# Mutating a minibinder against a peptide ABC transporter substrate-binding protein

The site on this target, a peptide ABC transporter substrate-binding protein from Gammaproteobacteria, mixes hydrophobic helical surface with charged side chains and exposed backbone groups. A binder has to cover the greasy parts while compensating polar groups for the water they lose. Every structure and binding outcome here is computed, not measured.

Target sequence: MEPSREQSMKESDWKKFKIIKEKAIERFCTQTLEEFGQIISNSEEHVHNRYLQLYKQVQDRNKEMALIFDGHSRNNAWCQLIAMRTRGLADESLLAGLSEEFLQQTDPKRFG

Starting 74-residue minibinder: SEEAEDRRRLYEILKYVIQMLKRQYAAEDAKTGDPEARRRGRELYEAIIKGYRRKLRVLEVEIEEDEREERRRQ

Structure prediction before any mutation:
């Protein structure tokens, strides 16, 4: 007996999605650490203001990471991939391995 | 239910997508000097965001129905 009834996603897309997500998390963290470094090193700002800005930025990026990446079910994959692609976190070469249906359904510019 | 939770998650994700698209448009517009290219970019982003807003409106109705059903069961 399966604990889930989510059977619409192809198994190959799910396996590749998990890899795309792992790489996207790494890319997100890399980008945010670079942003934090820019805040820390910004000599145009007083050090106290840099401290406060950094504190706020870390909090904001942590909330963003939870929104995009929390959840490990196939139900979440489609909306998570839309967010990852919109944010520029999904590796284009890995995206090429997904089915055309999944790519079309998760294209952030499809609704326009 | 699991379906209702998925709808709420999708709603929040689409709101986030709209926010990010607006930021991307602002960044691209700031770098674009050619008036024709700026107009085309604005029209493109407006059309895309309009599509997401339509989906959000549909989800809002469905989420209200989910909440009504949940209250009825309690």
């Amino acid at each position: 007996m399966e604990p889930s009834r989510e059977q619409s996603m192809k198994e190959s897309d799910w396996k590749k999605f998990k890899i795309i997500k792992e790489k996207a998390i790494e890319r997100f963290c890399t980008q945010t650490l670079e942003e934090f470094g820019q805040i820390i090193s910004n000599s145009e700002e007083h050090v106290h203001n840099r401290y406060l800005q950094l504190y706020k930025q870390v909090q904001d990026r942590n909330k963003e990471m939870a929104l995009i990446f929390d959840g490990h079910s196939r139900n979440n994959a489609w909306c998570q991939l839309i967010a990852m692609r919109t944010r520029g976190l999904a590796d284009e070469s890995l995206l090429a391995g997904l089915s055309e249906e999944f790519l079309q359904q998760t294209d952030p510019k499809r609704f326009g | 239910s699991e379906e209702a939770e998925d709808r709420r998650r999708l709603y929040e994700i689409l709101k986030y997508v709209i926010q990010m698209l607006k930021r991307q448009y602002a960044a691209e517009d700031a770098k674009t000097g050619d008036p024709e290219a700026r107009r085309r970019g604005r029209e493109l982003y407006e059309a895309i965001i309009k599509g997401y807003r339509r989906k959000l409106r549909v989800l809002e109705v469905e989420i209200e129905e989910d909440e009504r059903e949940e209250r009825r069961r309690q």

The binder lays its first helix across the target's helices, and its second helix meets the target loop around Pro108.

## Histidine in place of Arg9, tyrosine in place of Val17, leucine in place of Ala47

On the binder's first helix, Arg9 hydrogen-bonds to the backbone of target Leu67 and Asp70, and Val17 rests against target Ile82 and Thr86. Ala47, on the second helix, has no lasting contact. What happens to predicted binding with these mutations is that it falls sharply. No reliable bound arrangement emerges. Histidine may be too short or tyrosine too bulky, but their effects cannot be separated.

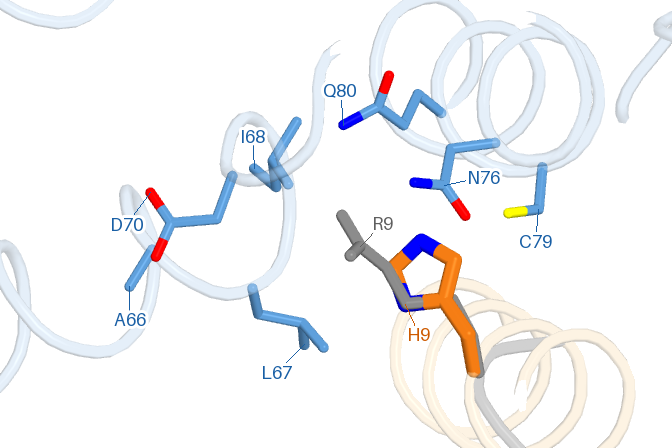
Histidine (orange) in place of Arg9 (gray), overlaid on the earlier pose, with target residues including Leu67 and Asp70 in blue. The close-ups each come from a single predicted structure, whose polar contacts are dashed; the text goes by what most predictions agree on, which may be fewer bonds.

## Isoleucine in place of Tyr52

Tyr52, on the binder's second helix, touches target Pro108 and Phe111 and hydrogen-bonds to the Pro108 backbone. The mutant is annotated in the prediction as roughly affinity-preserving, and it is not carried forward. Ile52 retains only Phe111, while binder Leu14 also reaches that ring and binder Tyr16 gains a hydrogen bond to target Arg87. These gains may offset the loss.

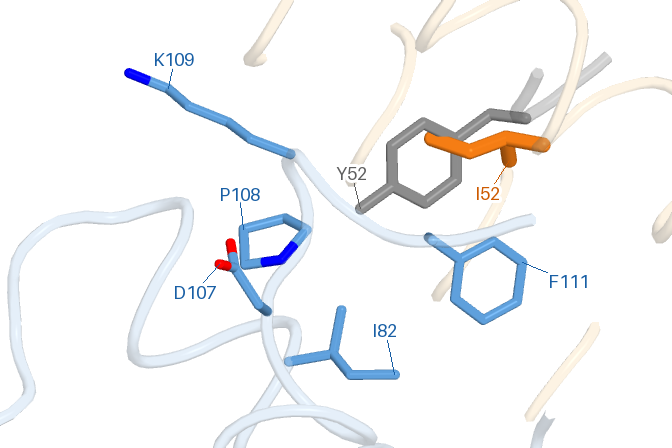
Isoleucine in place of Tyr52, near target Pro108 and Phe111.

## Proline in place of Arg9, phenylalanine in place of Tyr52

Both original residues hydrogen-bond to target backbone, Arg9 at Leu67 and Asp70, and Tyr52 at Pro108. So, this mutant versus the best design so far: it is predicted to bind far more weakly. Its placement is uncertain. Proline probably disturbs the first helix, and phenylalanine lacks the hydroxyl, so either could contribute.

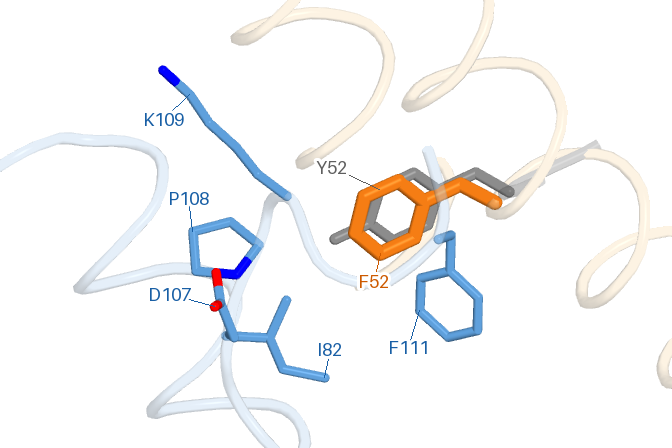
Phenylalanine in place of Tyr52, overlaid on the earlier pose beside target Pro108 and Phe111.

## Valine in place of Tyr16

Tyr16, midway along the binder's first helix, hydrogen-bonds to target Glu64 and lies against Glu64, Leu67, Ile68 and Ala83. The mutant's affinity is estimated to be far lower than that of the best design so far. No dependable pose results. Valine is probably too small to span this patch, and it offers Glu64 no polar partner.

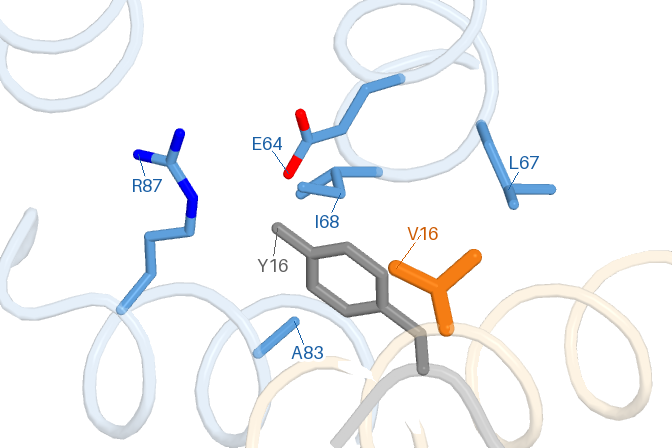
Valine in place of Tyr16, with target Glu64, Leu67, Ile68 and Ala83.

## Tyrosine in place of Leu10

Binder Leu10, on the first helix, only grazes target Cys79. With tyrosine here, interaction with the target is expected to be strongly disfavoured. The complex cannot be modelled with confidence, perhaps because there is too little room for an aromatic ring.

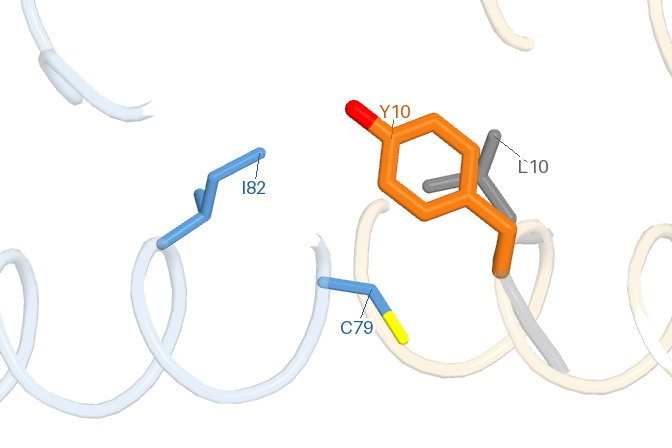
Tyrosine in place of Leu10, overlaid on the earlier pose near target Cys79 and Ile82.

## Arginine in place of Tyr16

Binder Tyr16 bonds to target Glu64 while covering Leu67, Ile68 and Ala83. Arginine yields a binder predicted to grip the target much less firmly than the best design so far. No convincing pose appears. Although arginine could in principle pair with Glu64, its flexible, charged side chain likely suits the hydrophobic neighbours poorly.

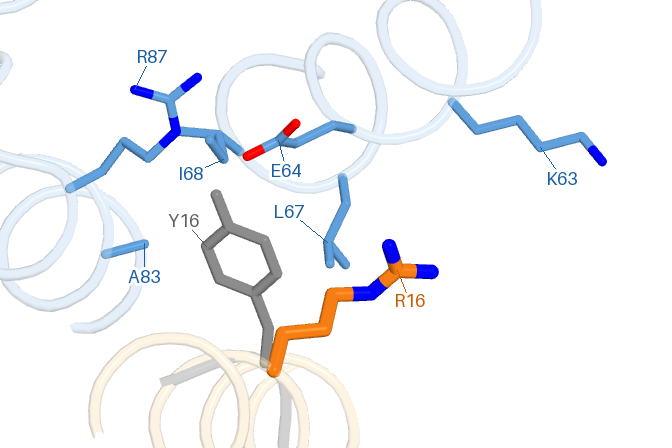
Arginine in place of Tyr16, overlaid on the earlier pose among target Glu64, Leu67 and Arg87.

## Lysine in place of Arg38

Binder Arg38 sits on the second helix without a persistent target contact. What happens to computed binding with lysine is that it goes up, and this becomes the best design so far. Lys38 does not engage the target either. Binder Tyr16 gains a hydrogen bond to target Arg87, but that also appears in the neutral Ile52 mutant, so the contacts leave the improvement unexplained.

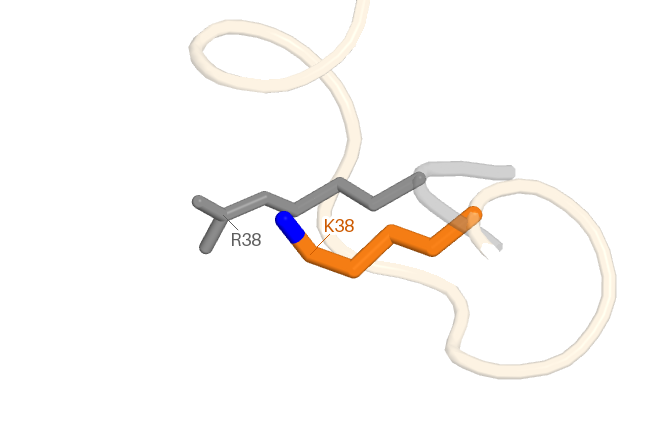
Lysine in place of Arg38, with no target residue near enough to draw.

## Glutamine in place of Asp6, leucine in place of Met20, alanine in place of Glu36

On the binder's first helix, Asp6 brushes target Asn75 and Asn76, and Met20 leans on target Thr86. Glu36, on the second helix, has no stable target partner. The prediction annotates this mutant as affinity-enhancing, and all three mutations are kept. Leu20 contacts both Thr86 and Arg87, Gln6 remains marginal, and Ala36 stays uninvolved. Binder Arg9 adds hydrogen bonding to the target Leu67 backbone. A snugger fit by leucine is plausible, though no mutant isolates it.

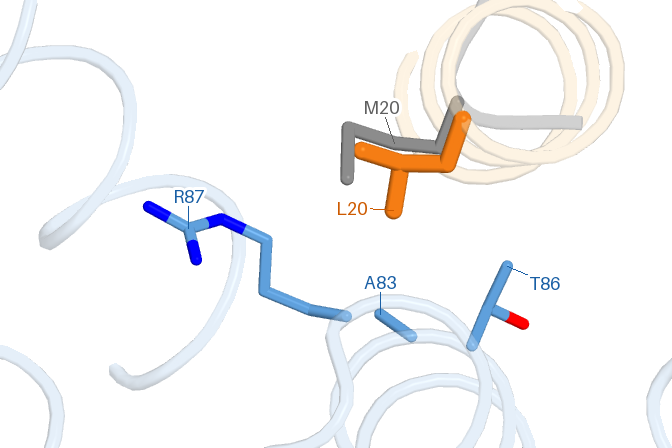
Leucine in place of Met20, beside target Ala83, Thr86 and Arg87.

## Lysine in place of Arg9, leucine in place of Tyr16, isoleucine in place of Thr32

Binder Arg9 holds the backbone of target Leu67 and Asp70, Tyr16 bridges target Glu64 and Arg87, and loop residue Thr32 makes no regular contact. Set against the best design so far, the mutant is predicted to bind much more weakly. Lys9 keeps both backbone partners and Ile32 stays uninvolved, but Leu16 loses the hydrogen bonds and the contact with target Ala83. Binder Arg23 also approaches the like-charged target Arg61. Those losses and this repulsion are likely contributors.

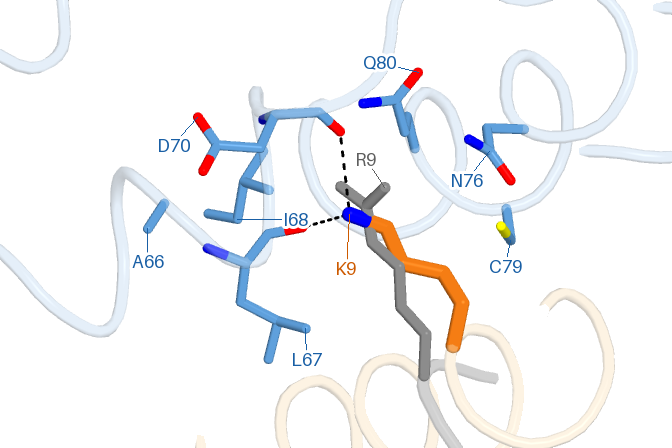
Lysine in place of Arg9, near target Leu67 and Asp70.

## Aspartate in place of Gln6, glutamine in place of Leu10

Binder Gln6 skims target Asn75 and Asn76, while Leu10 now rests on target Trp78. This mutant's affinity is estimated to be far higher than that of the best design so far, and both mutations are carried forward.

Asp6 hydrogen-bonds to target Ser73, Asn75 and Asn76. Gln10 bonds to Asn76 and the Asn75 backbone while lying against Trp78 and Cys79. Elsewhere, binder Arg9 reaches the backbone of target Ala66, Leu14 meets Trp78 and Tyr52 meets Ile82, although Val17 leaves Thr86. Aspartate hardly engaged in the starting design, which suggests that Gln10 helps seat it against this polar patch.

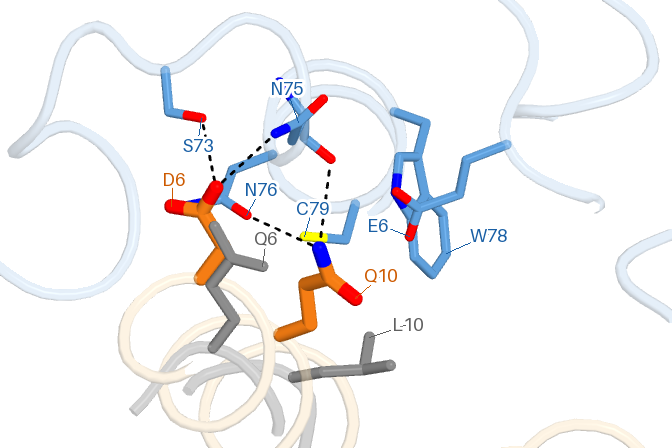
Aspartate in place of Gln6 and glutamine in place of Leu10, with target Ser73, Asn75, Asn76 and Trp78.

## Glutamine in place of Asp6, leucine in place of Val17, glutamine in place of Tyr45

Binder Asp6 bonds to target Ser73, Asn75 and Asn76, Val17 touches target Ile82 and Ala83, and second-helix Tyr45 bonds to target Lys109. In this mutant, the modelled interaction is heavily disfavoured. Gln6 merely touches Asn75, Leu17 contacts Ile82 and Thr86, and Gln45 disengages. Binder Tyr16 also loses its bond to Arg87. The missing hydrogen bonds together probably account for the drop.

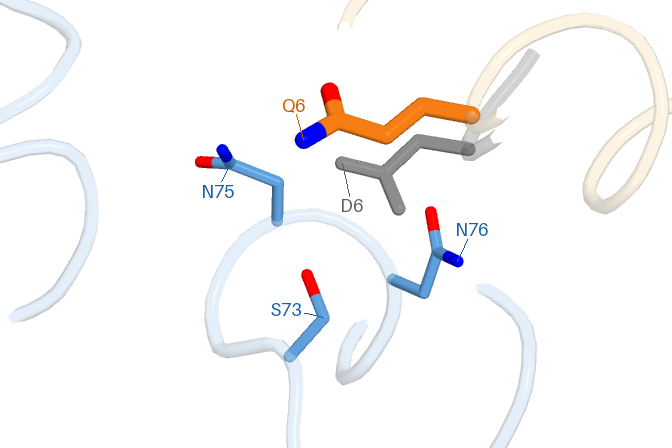
Glutamine in place of Asp6, beside target Ser73, Asn75 and Asn76.

## Tryptophan in place of Gln10, glutamine in place of Val17

Binder Gln10 bonds to target Asn75 and Asn76, and Val17 covers target Ile82 and Ala83. The pair of mutations yields a binder expected to grip far less firmly than the best design so far. Its position on the target is unresolved. Tryptophan may crowd the site, as suspected for tyrosine, while Gln17 would bring an amide onto nonpolar surface.

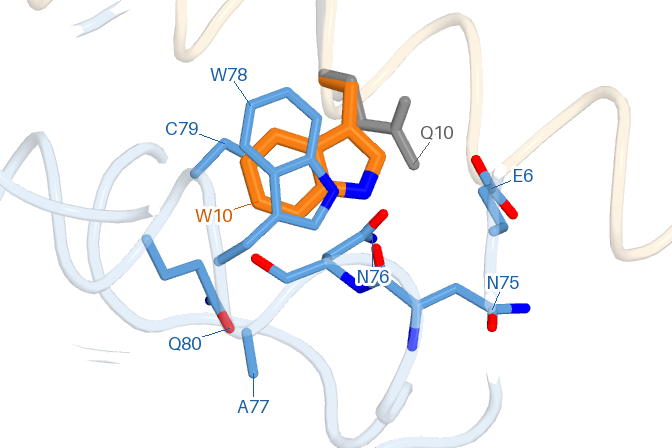
Tryptophan in place of Gln10, overlaid on the earlier pose near target Asn75, Asn76 and Trp78.

## Phenylalanine in place of Tyr16, methionine in place of Val17, serine in place of Tyr52

Binder Tyr16 bonds to target Glu64 and Arg87, Val17 meets target Ile82 and Ala83, and Tyr52 contacts target Ile82, Pro108 and Phe111. With these mutations, predicted binding goes down steeply. No trustworthy pose remains. Removing one tyrosine's hydroxyl and the other's ring may weaken both helices' hold, and methionine's share is unknown.

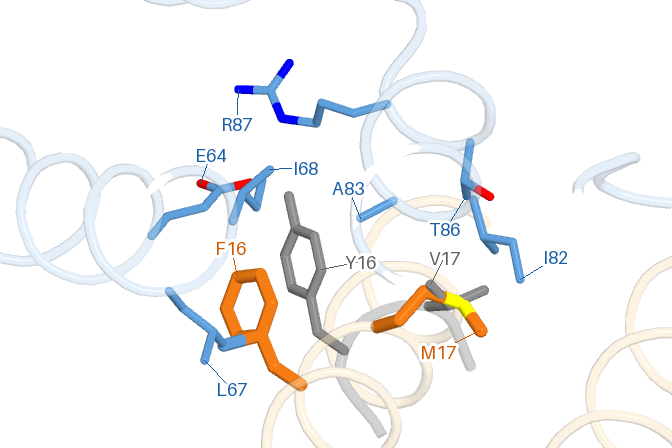
Phenylalanine in place of Tyr16 and methionine in place of Val17, with target Glu64, Ile82, Ala83 and Arg87.

## Methionine in place of Tyr16, isoleucine in place of Tyr52

These binder tyrosines combine packing with hydrogen bonds, Tyr16 to target Glu64 and Arg87, and Tyr52 to the target Pro108 backbone. The computed annotation is affinity-lowering. Met16 lies against Glu64, Leu67 and Ile68 without hydrogen bonding, Ile52 has no lasting contact, and binder Tyr45 releases target Lys109. New packing of binder Arg9 and Glu12 against target Leu67 may cushion the loss.

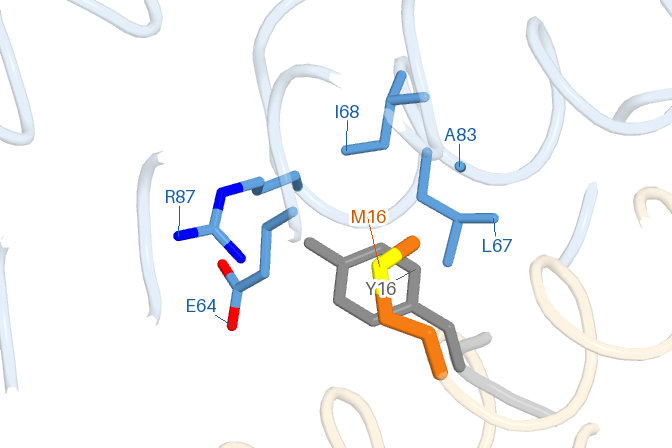
Methionine in place of Tyr16, among target Glu64, Leu67 and Ile68.

## Phenylalanine in place of Leu20, serine in place of Tyr45

Binder Leu20 sits against target Thr86 and Arg87, and Tyr45 bonds to target Lys109. So, against the best design so far: the mutant is modelled as the weaker binder. Phe20 keeps both neighbours, but Ser45 loses Lys109. Binder Tyr16 also leaves target Ala83, and binder Gln24 loses its bond to the Thr86 backbone. The larger ring may shift the helix, and serine is probably too short.

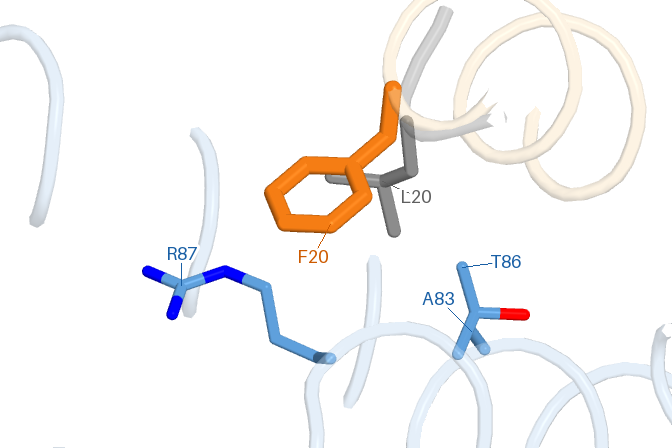
Phenylalanine in place of Leu20, near target Ala83, Thr86 and Arg87.

## Lysine in place of Tyr52

Binder Tyr52 rests against target Ile82 and Phe111 and bonds to the Pro108 backbone. The mutant's estimated affinity is far below that of the best design so far. It finds no well-defined pose. Since isoleucine alone is tolerated in the starting design, the likely problem is a charge against hydrophobic surface.

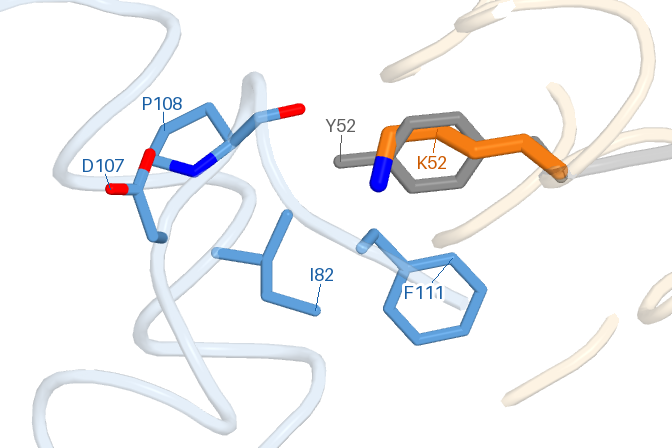
Lysine in place of Tyr52, overlaid on the earlier pose beside target Ile82, Pro108 and Phe111.

## The resulting design and what the target wants

The best design overall has glutamine in place of Leu10, leucine in place of Met20, alanine in place of Glu36 and lysine in place of Arg38, with Asp6 restored. It is predicted to bind far better than the start, through a confidently modelled interface.

Final sequence: SEEAEDRRRQYEILKYVIQLLKRQYAAEDAKTGDPAAKRRGRELYEAIIKGYRRKLRVLEVEIEEDEREERRRQ

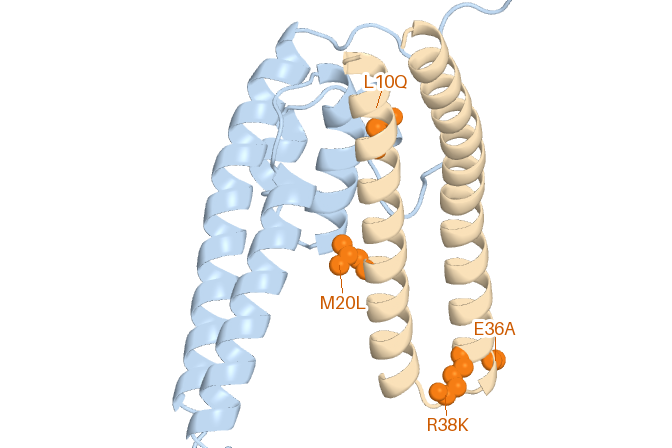
The final complex, with the target in pale blue, the binder in pale orange and side chains that differ from the start as orange spheres.

The predictions favour a first helix that carries most of the interface. It begins with polar side chains: Asp6 and Gln10 together at the target's Ser73, Asn75 and Asn76 patch, and a long hydrogen-bond donor, Arg9, at the target backbone around Leu67. Its middle is aliphatic, with Ile13, Leu14, Val17, Leu20 and Leu21 covering target Leu67, Trp78, Ile82 and Thr86. Among these sits Tyr16, which both covers hydrophobic surface and bonds to target Glu64 and Arg87. Every mutant lacking it is predicted to be weaker.

On the second helix, the models favour a hydrophobic side chain at position 52, facing target Phe111. They also retain Tyr45, which joins a salt bridge from binder Glu28 in holding target Lys109, though neither residue is tested alone. The predictions argue against large aromatics at binder position 10, small or charged replacements for Tyr16, and lysine at position 52.